A tyrosine, lying in a loop just ahead of the CPFC motif, was the landmark of the site on the target, a glutaredoxin from lamiids. The binder was an antibody Fv of 226 residues, numbered here sequentially along each chain. All structures and outcomes were computed, so statements about binding rest on the predicted quality of the interface, without support from experiment.

Target sequence: MALAKAKEIVSGNPVVVFSKTYCPFCVSAKDLLSTLGASFKAVELDSENEIHAALAEWTGQRTLPNVFISGKHIGGCDSTTTLHREGNLVPMLTEAGALAKSNEVVS

Starting design: VH: EVQLQQSGAEVVRSGASVKLSCTASGFPFDPAAIHWVKQRPEKGLEWIGWILSPGFPYYVPKFQGKATMTADTSSNTAYLQLSSLTSEDTAVYYCNAETEEEEDEYFYWGQGTLVTVSA VL: DIVMTQSQKFMSTSVGDRVSITCKASQNIGDQVAWYQQKPGQSPKLMIYSGSSGLTGVPDRFTGSGSGTDFTLTISNMQSEDLADYFCQQLKSRPLTFGAGTKLELK

Modelled complex:
Amino acid sequence: MALAKAKEIVSGNPVVVFSKTYCPFCVSAKDLLSTLGASFKAVELDSENEIHAALAEWTGQRTLPNVFISGKHIGGCDSTTTLHREGNLVPMLTEAGALAKSNEVVS
Amino acid sequence: EVQLQQSGAEVVRSGASVKLSCTASGFPFDPAAIHWVKQRPEKGLEWIGWILSPGFPYYVPKFQGKATMTADTSSNTAYLQLSSLTSEDTAVYYCNAETEEEEDEYFYWGQGTLVTVSA
Amino acid sequence: DIVMTQSQKFMSTSVGDRVSITCKASQNIGDQVAWYQQKPGQSPKLMIYSGSSGLTGVPDRFTGSGSGTDFTLTISNMQSEDLADYFCQQLKSRPLTFGAGTKLELK
Repeated sequence: MALAKAKEIVSGNPVVVFSKTYCPFCVSAKDLLSTLGASFKAVELDSENEIHAALAEWTGQRTLPNVFISGKHIGGCDSTTTLHREGNLVPMLTEAGALAKSNEVVS
Repeated sequence: EVQLQQSGAEVVRSGASVKLSCTASGFPFDPAAIHWVKQRPEKGLEWIGWILSPGFPYYVPKFQGKATMTADTSSNTAYLQLSSLTSEDTAVYYCNAETEEEEDEYFYWGQGTLVTVSA
Repeated sequence: DIVMTQSQKFMSTSVGDRVSITCKASQNIGDQVAWYQQKPGQSPKLMIYSGSSGLTGVPDRFTGSGSGTDFTLTISNMQSEDLADYFCQQLKSRPLTFGAGTKLELK
């Protein structure tokens, strides 16, 4: 039930961020995506223990944020930030349809 | 093993600035969120904000302009600079840290730094 | 800003007692509360995080309960080393505000 719900959310959205409201790393990952002009779905798991546990079992990652792009597990804030520093995040977001194509690059 | 070591007590003149440090050991600093908290004698705890390492600060509005937080991942050190000091800034200042890769067991606090603002 | 209210500033107790320290949030925060112990001349120590128990270095006699707006830190079989100030902090939204504290004293 919880795993199927998590997979449905991930498959139905170009970018998904599983998150907590106060968590500084969750805020940072969402701020990065917003600053780049990316569209994403934030799923707040403040009291959603079953979905959180399902994500941990499915991905091997217990921490939040838990980020997916085009259904692919990216990791947390560190992984997402690293992709950006390496110049790889914007192309991934563009390919996922969360940003305009490269010849119309947004911030 | 996990430790946040804060810089020593400061006595500074009104109108001056002071820069406090908080150095981490025993856990990864990149990435980490460093919180700063103000405690005045016989008063409660006041959350100033946080900074992610590296350099992504959030400030409570009343501390905007008063406090400047920075971090240096090469030395595992976070800094809190307080400017235009007044007697209201006399307090103990704590840092505490949390990391993305842990179950938030790193809500360990530094020992605190007393700042005393003299006239 | 979410206000955290600890209505009892002082509580008198004896070794062996069951002690309940309360904290009320000005709005629903789910279970997103932390409890800290602070002894004179020392920094705060995390005792309870978002309803968890069994934190490393925290005796089993400390438990947290409550959801929504009303939260309780309970110390079963109170010990002399438990005499301290106790603070709640909400973790729902920034600014992450604290209660004013409850000082636990010998009767």

In the starting model, target Y22 lay against light L91, light L96 and heavy W50, and formed hydrogen bonds with heavy E98 and light Y49. The heavy chain covered the helix beginning at target P24 and F25 and reached across to target C77 and D78, while light Q32 and K92 met target D46. Each mutant was made from the best design so far, the incumbent, and compared with it.

## Mutant 1: light 32

Swapping Q to N at position 32 of the light chain was expected to enhance affinity greatly. The glutamine, in CDR-L1, had simply rested against target D46, whereas the asparagine formed a hydrogen bond to that residue's backbone. Being one methylene shorter, it probably held its amide at a better distance from the target loop, with less flexibility to give up.

Nearby, light D31 gained a hydrogen bond to target N49, and light K92 settled against target D46. Heavy F56 picked up target V27, although heavy L52 lost target P24. This mutant became the incumbent.

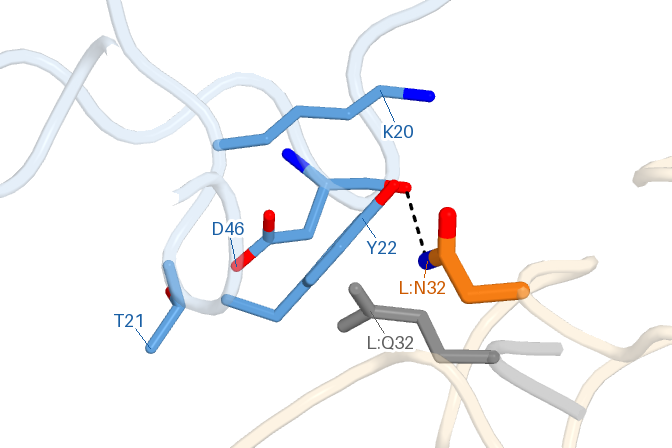
Light Q to N at position 32, with the old side chain in gray, the new one in orange, and target K20, T21, Y22 and D46 in blue. Here and below, any dashes link polar atoms that lie close in one sampled model; the text counts only contacts that most of the models share.

## Mutant 2: heavy 56

F to N at heavy position 56 was expected to reduce affinity. The phenylalanine, in CDR-H2, had lain across target V27, S28 and D31 on the face of a helix, and the asparagine found no lasting contact. A small polar amide was probably a poor substitute for the broad surface of the ring. The light chain also suffered, losing the hydrogen bonds of D31 and N32 and the packing of K92 against target D46. The incumbent was retained.

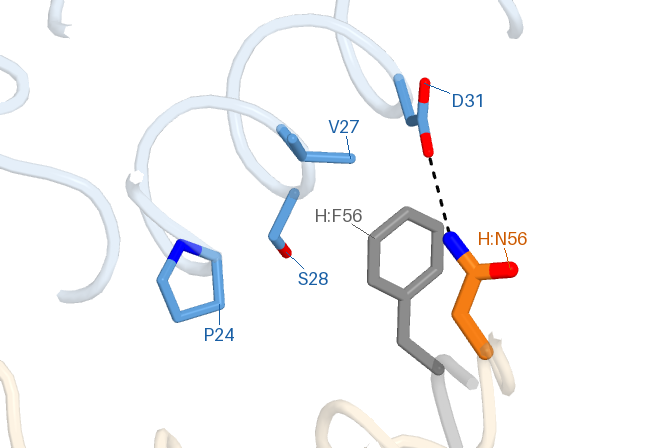
Heavy F to N at position 56, shown with target P24, V27, S28 and D31.

## Mutant 3: light 94

Affinity was expected to be enhanced by R to L at light position 94, in CDR-L3. In the incumbent the arginine leaned on target Y22, and the leucine did the same, while light N32 added a packing contact with target D46. The arginine had made no salt bridge with the target, so a compact hydrocarbon side chain may have covered the tyrosine ring without the cost of partly burying a charge. The swap was carried forward in the new incumbent.

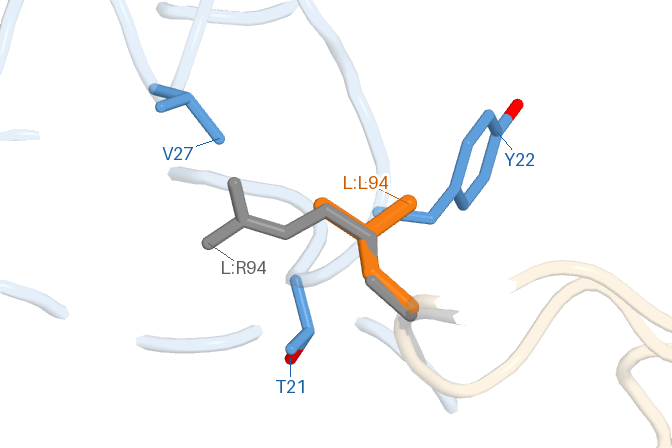
Light R to L at position 94, shown with target T21, Y22 and V27.

## Mutant 4: heavy 100

E to Q at heavy position 100 was expected to leave affinity about the same. This CDR-H3 glutamate had touched target F25, G76 and C77 and accepted hydrogen bonds from the backbone of target C77 and D78. The glutamine stayed on F25 but turned toward target T63 and bonded to the backbone of target L64. Heavy E98 also came to rest against target Y22. One backbone attachment appeared to have been traded for another of similar worth, and the swap was not kept.

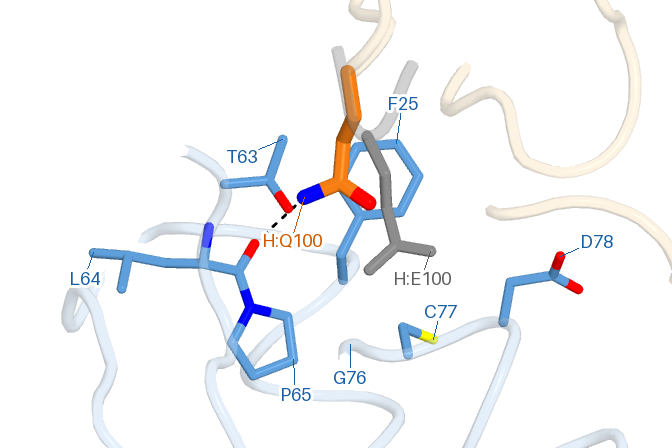
Heavy E to Q at position 100, shown with target F25, T63, L64, P65, G76, C77 and D78.

## Mutant 5: heavy 104

With D to T at heavy position 104, no real change in affinity was expected. Neither side chain at this CDR-H3 position held a steady contact with the target, so removing the charge presumably mattered little to the interface. The incumbent stood.

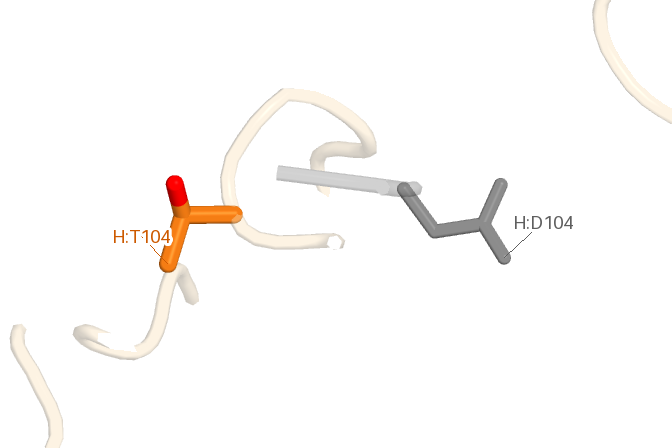
Heavy D to T at position 104, with the old binder laid onto the new pose and no target residue near enough to draw.

## Mutant 6: heavy 100 and 103

Two heavy-chain swaps, E to Q at position 100 and E to D at position 103, were together expected to have little effect on affinity. Heavy Q100 again gave up the backbone of target C77 and D78 for that of target L64 while staying against target F25, and heavy E98 again met target Y22. Position 103 made no lasting target contact with either acid. The result echoed mutant 4, and the pair was set aside.

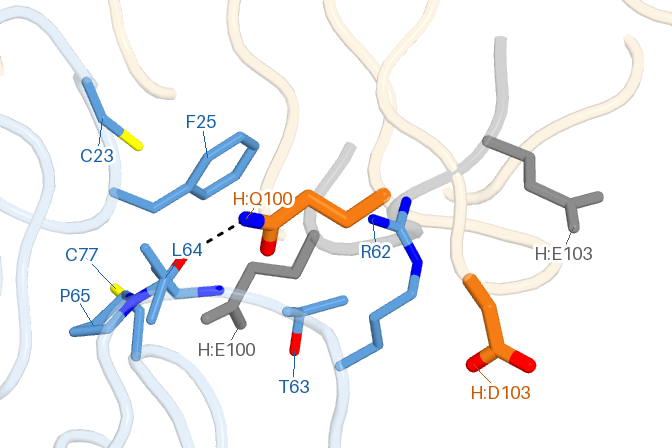
Heavy E to Q at position 100 and E to D at position 103, shown with target C23, F25, R62, T63, L64, P65 and C77.

## Mutant 7: heavy 103

On its own, E to D at heavy position 103 was expected to leave affinity essentially unchanged. The swap preserved the charge and shortened a side chain that did not engage the target, and no contacts shifted elsewhere. The incumbent remained in place.

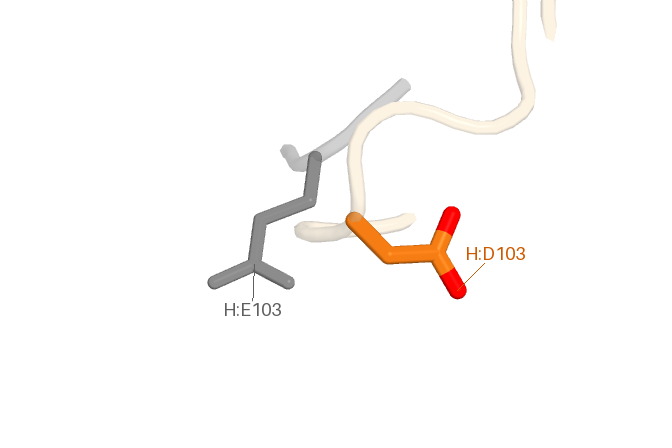
Heavy E to D at position 103, with no target residue near enough to draw.

## Mutant 8: heavy 56

F to N at heavy position 56, now in the background carrying light L94, was expected to reduce affinity sharply. The contacts with target V27, S28 and D31 disappeared again, and heavy W50 also slipped off V27. Across the interface, light N32 lost its packing on target D46, and light K92 lost its salt bridge to the same residue. Such distant losses suggested that the ring helped to seat the whole Fv. The mutant was discarded.

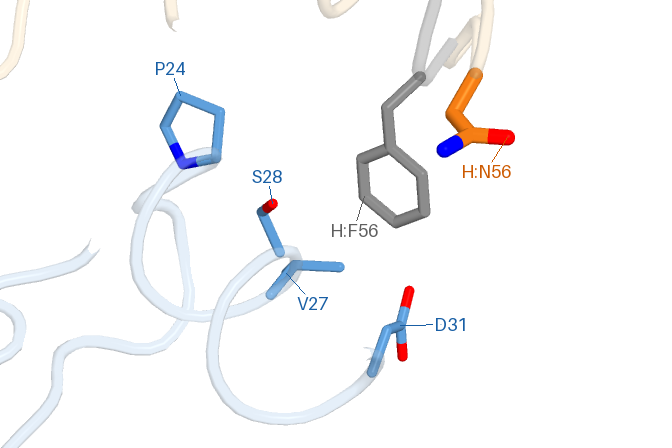
Heavy F to N at position 56, shown with target P24, V27, S28 and D31.

## Mutant 9: heavy 31

Swapping P to K at heavy position 31, in CDR-H1, was expected neither to enhance nor to reduce affinity appreciably. The proline had touched target F25 and D78. The lysine stayed against D78 and formed a salt bridge with it but let go of F25, while heavy E98 gained contact with target Y22. Surface salt bridges compete with water, and this one may only have offset the lost nonpolar packing. The proline was kept.

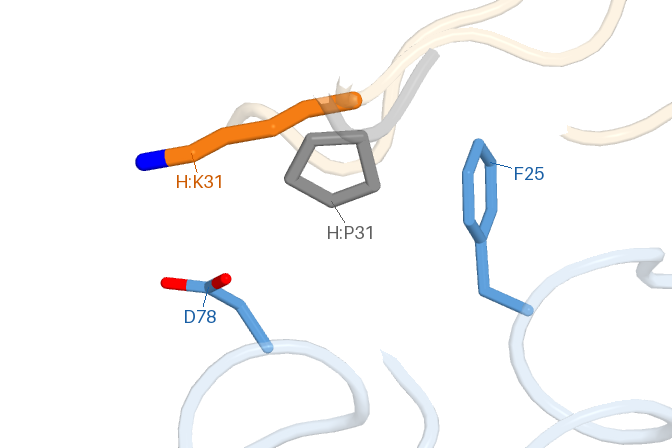
Heavy P to K at position 31, shown with target F25 and D78.

## Mutant 10: light 92

Affinity was expected to hold roughly steady with K to Y at light position 92, in CDR-L3. The tyrosine still lay against target D46 but could not reproduce the lysine's salt bridge. Light N32 lost its packing on D46, and heavy E98 gained packing on target Y22. The charge pair thus seemed dispensable, at least with a large side chain covering the same spot. The incumbent was unchanged.

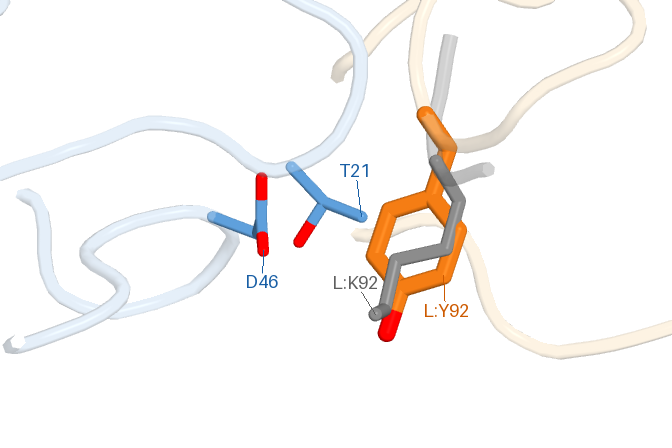
Light K to Y at position 92, shown with target T21 and D46.

## Mutant 11: heavy 100

E to M at heavy position 100 was expected to reduce affinity. The methionine touched target F25 and T63, much as glutamine had in mutant 4, but made no hydrogen bond to replace those with target C77 and D78. Heavy E98 gained contact with target Y22, while light D31 lost its bond to target N49 and light N32 its packing on target D46.

Since glutamine was tolerated and methionine was not, the position appeared to need a polar tip able to bond to the target backbone more than it needed a charge. The glutamate stayed.

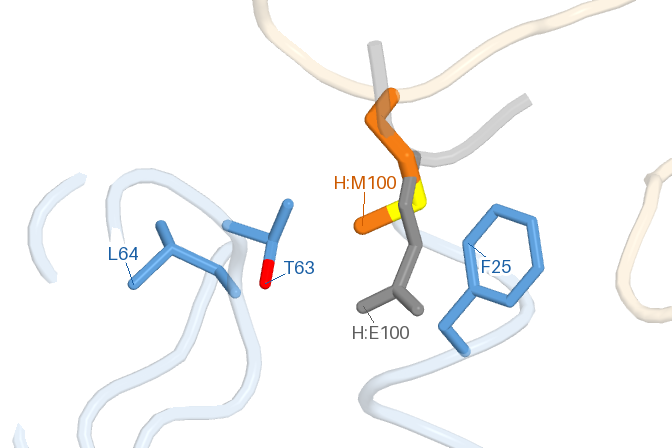
Heavy E to M at position 100, with the old binder laid onto the new pose, shown with target F25, T63 and L64.

## Mutant 12: heavy 103 and light 30

E to D at heavy position 103, combined with G to A at light position 30, was expected to enhance affinity. Heavy 103 still had no steady partner on the target. In CDR-L1, the glycine had only grazed target S47, whereas the alanine's methyl group sat against it. Heavy E98 gained packing on target Y22, and light N32 lost its packing on target D46.

The heavy swap had been neutral in the same background in mutant 7, so the alanine was the likelier source of the gain, although it was not tested alone. It may have filled a small gap and restricted the loop's flexibility. Both swaps passed into the new incumbent.

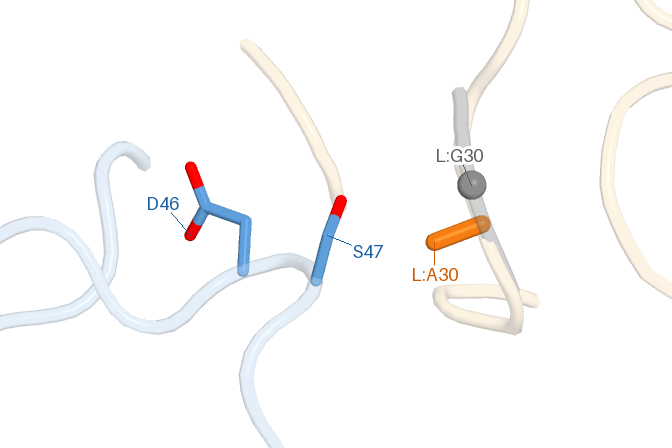
Light G to A at position 30, from the mutant that also carried heavy E to D at position 103, shown with target D46 and S47.

## Mutant 13: light 30

A further swap at light position 30, A to N, was expected to reduce affinity. The asparagine also rested on target S47 and nothing changed elsewhere, so the contacts did not explain the decline. Possibly the larger amide shed water without gaining a hydrogen bond in return. The alanine was retained.

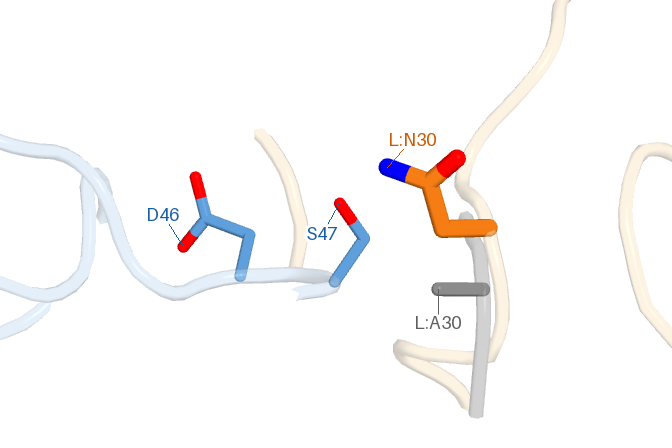
Light A to N at position 30, shown with target D46 and S47.

## Mutant 14: heavy 56

F to A at heavy position 56 was expected to reduce affinity severely. The methyl group kept none of the ring's contacts with target V27, S28 and D31. Heavy W50 shifted from target V27 to Y22, heavy L52 moved from target F25 to P24, and light A30 came away from target S47. A new salt bridge between heavy D30 and target R85 did not compensate.

With a small nonpolar residue faring poorly too, loss of the ring's surface seemed a better explanation than the polarity of asparagine. The incumbent stood.

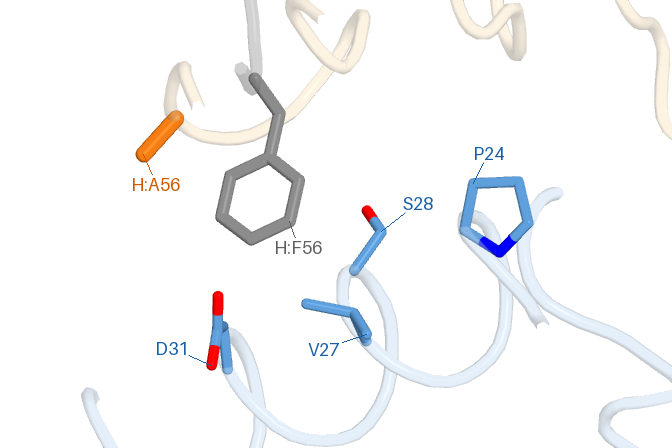
Heavy F to A at position 56, shown with target P24, V27, S28 and D31.

## Mutant 15: heavy 56

In the incumbent carrying light A30 and heavy D103, F to N at heavy position 56 was expected to reduce affinity greatly. The asparagine again failed to hold the target helix. Heavy W50 left target V27 for Y22, heavy L52 gained target P24, and light A30 lost target S47. The improvements in the light chain had evidently not made the ring dispensable, and the swap was rejected.

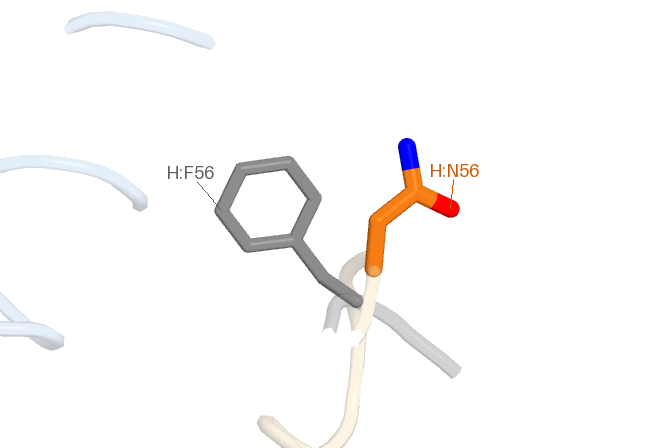
Heavy F to N at position 56, with the old binder laid onto the new pose and no target residue near enough to draw.

## Final design

Mutant 12 was the best design overall. It carried G to A at position 30, Q to N at position 32 and R to L at position 94 in the light chain, with E to D at position 103 in the heavy chain. Its interface was predicted with confidence, and the swaps together were expected to enhance affinity greatly over the start.

Final sequence: VH: EVQLQQSGAEVVRSGASVKLSCTASGFPFDPAAIHWVKQRPEKGLEWIGWILSPGFPYYVPKFQGKATMTADTSSNTAYLQLSSLTSEDTAVYYCNAETEEEDDEYFYWGQGTLVTVSA VL: DIVMTQSQKFMSTSVGDRVSITCKASQNIADNVAWYQQKPGQSPKLMIYSGSSGLTGVPDRFTGSGSGTDFTLTISNMQSEDLADYFCQQLKSLPLTFGAGTKLELK

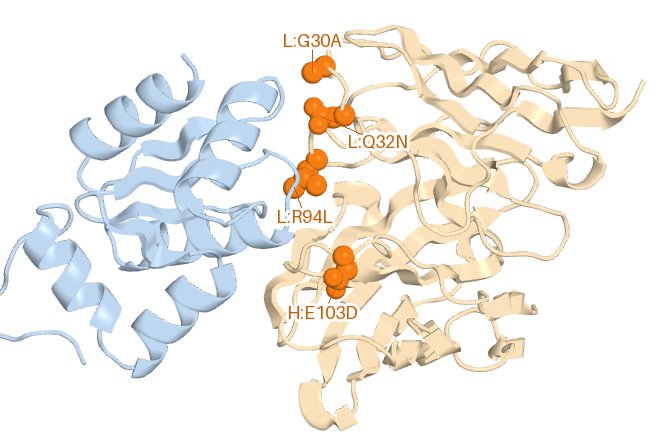
The whole final complex, with the target in pale blue, the binder in pale orange and the side chains that differ from the start as orange spheres.

## What the target wanted

The predictions favored a nonpolar surround for target Y22, supplied by light L91, L94 and L96, with heavy E98 providing a hydrogen bond. On the adjoining helix they favored a large ring at heavy 56, across target V27, S28 and D31, while heavy P31, A33, W50 and L52 covered the patch around target P24 and F25.

At heavy 100 they favored glutamate or glutamine, either of which could bond to the target backbone. Along target D46 to N49 they favored short side chains: alanine at light 30 against S47, and asparagine at light 32 bonded to the backbone of D46. Light D31 bonded to target N49 and heavy E102 paired with target R62, although neither was varied.

Adding a salt bridge at heavy 31, removing one at light 92, or making the swaps at heavy 103 and 104 was expected to change affinity little. The choices to avoid, by these predictions, were alanine or asparagine at heavy 56, methionine at heavy 100 and asparagine at light 30.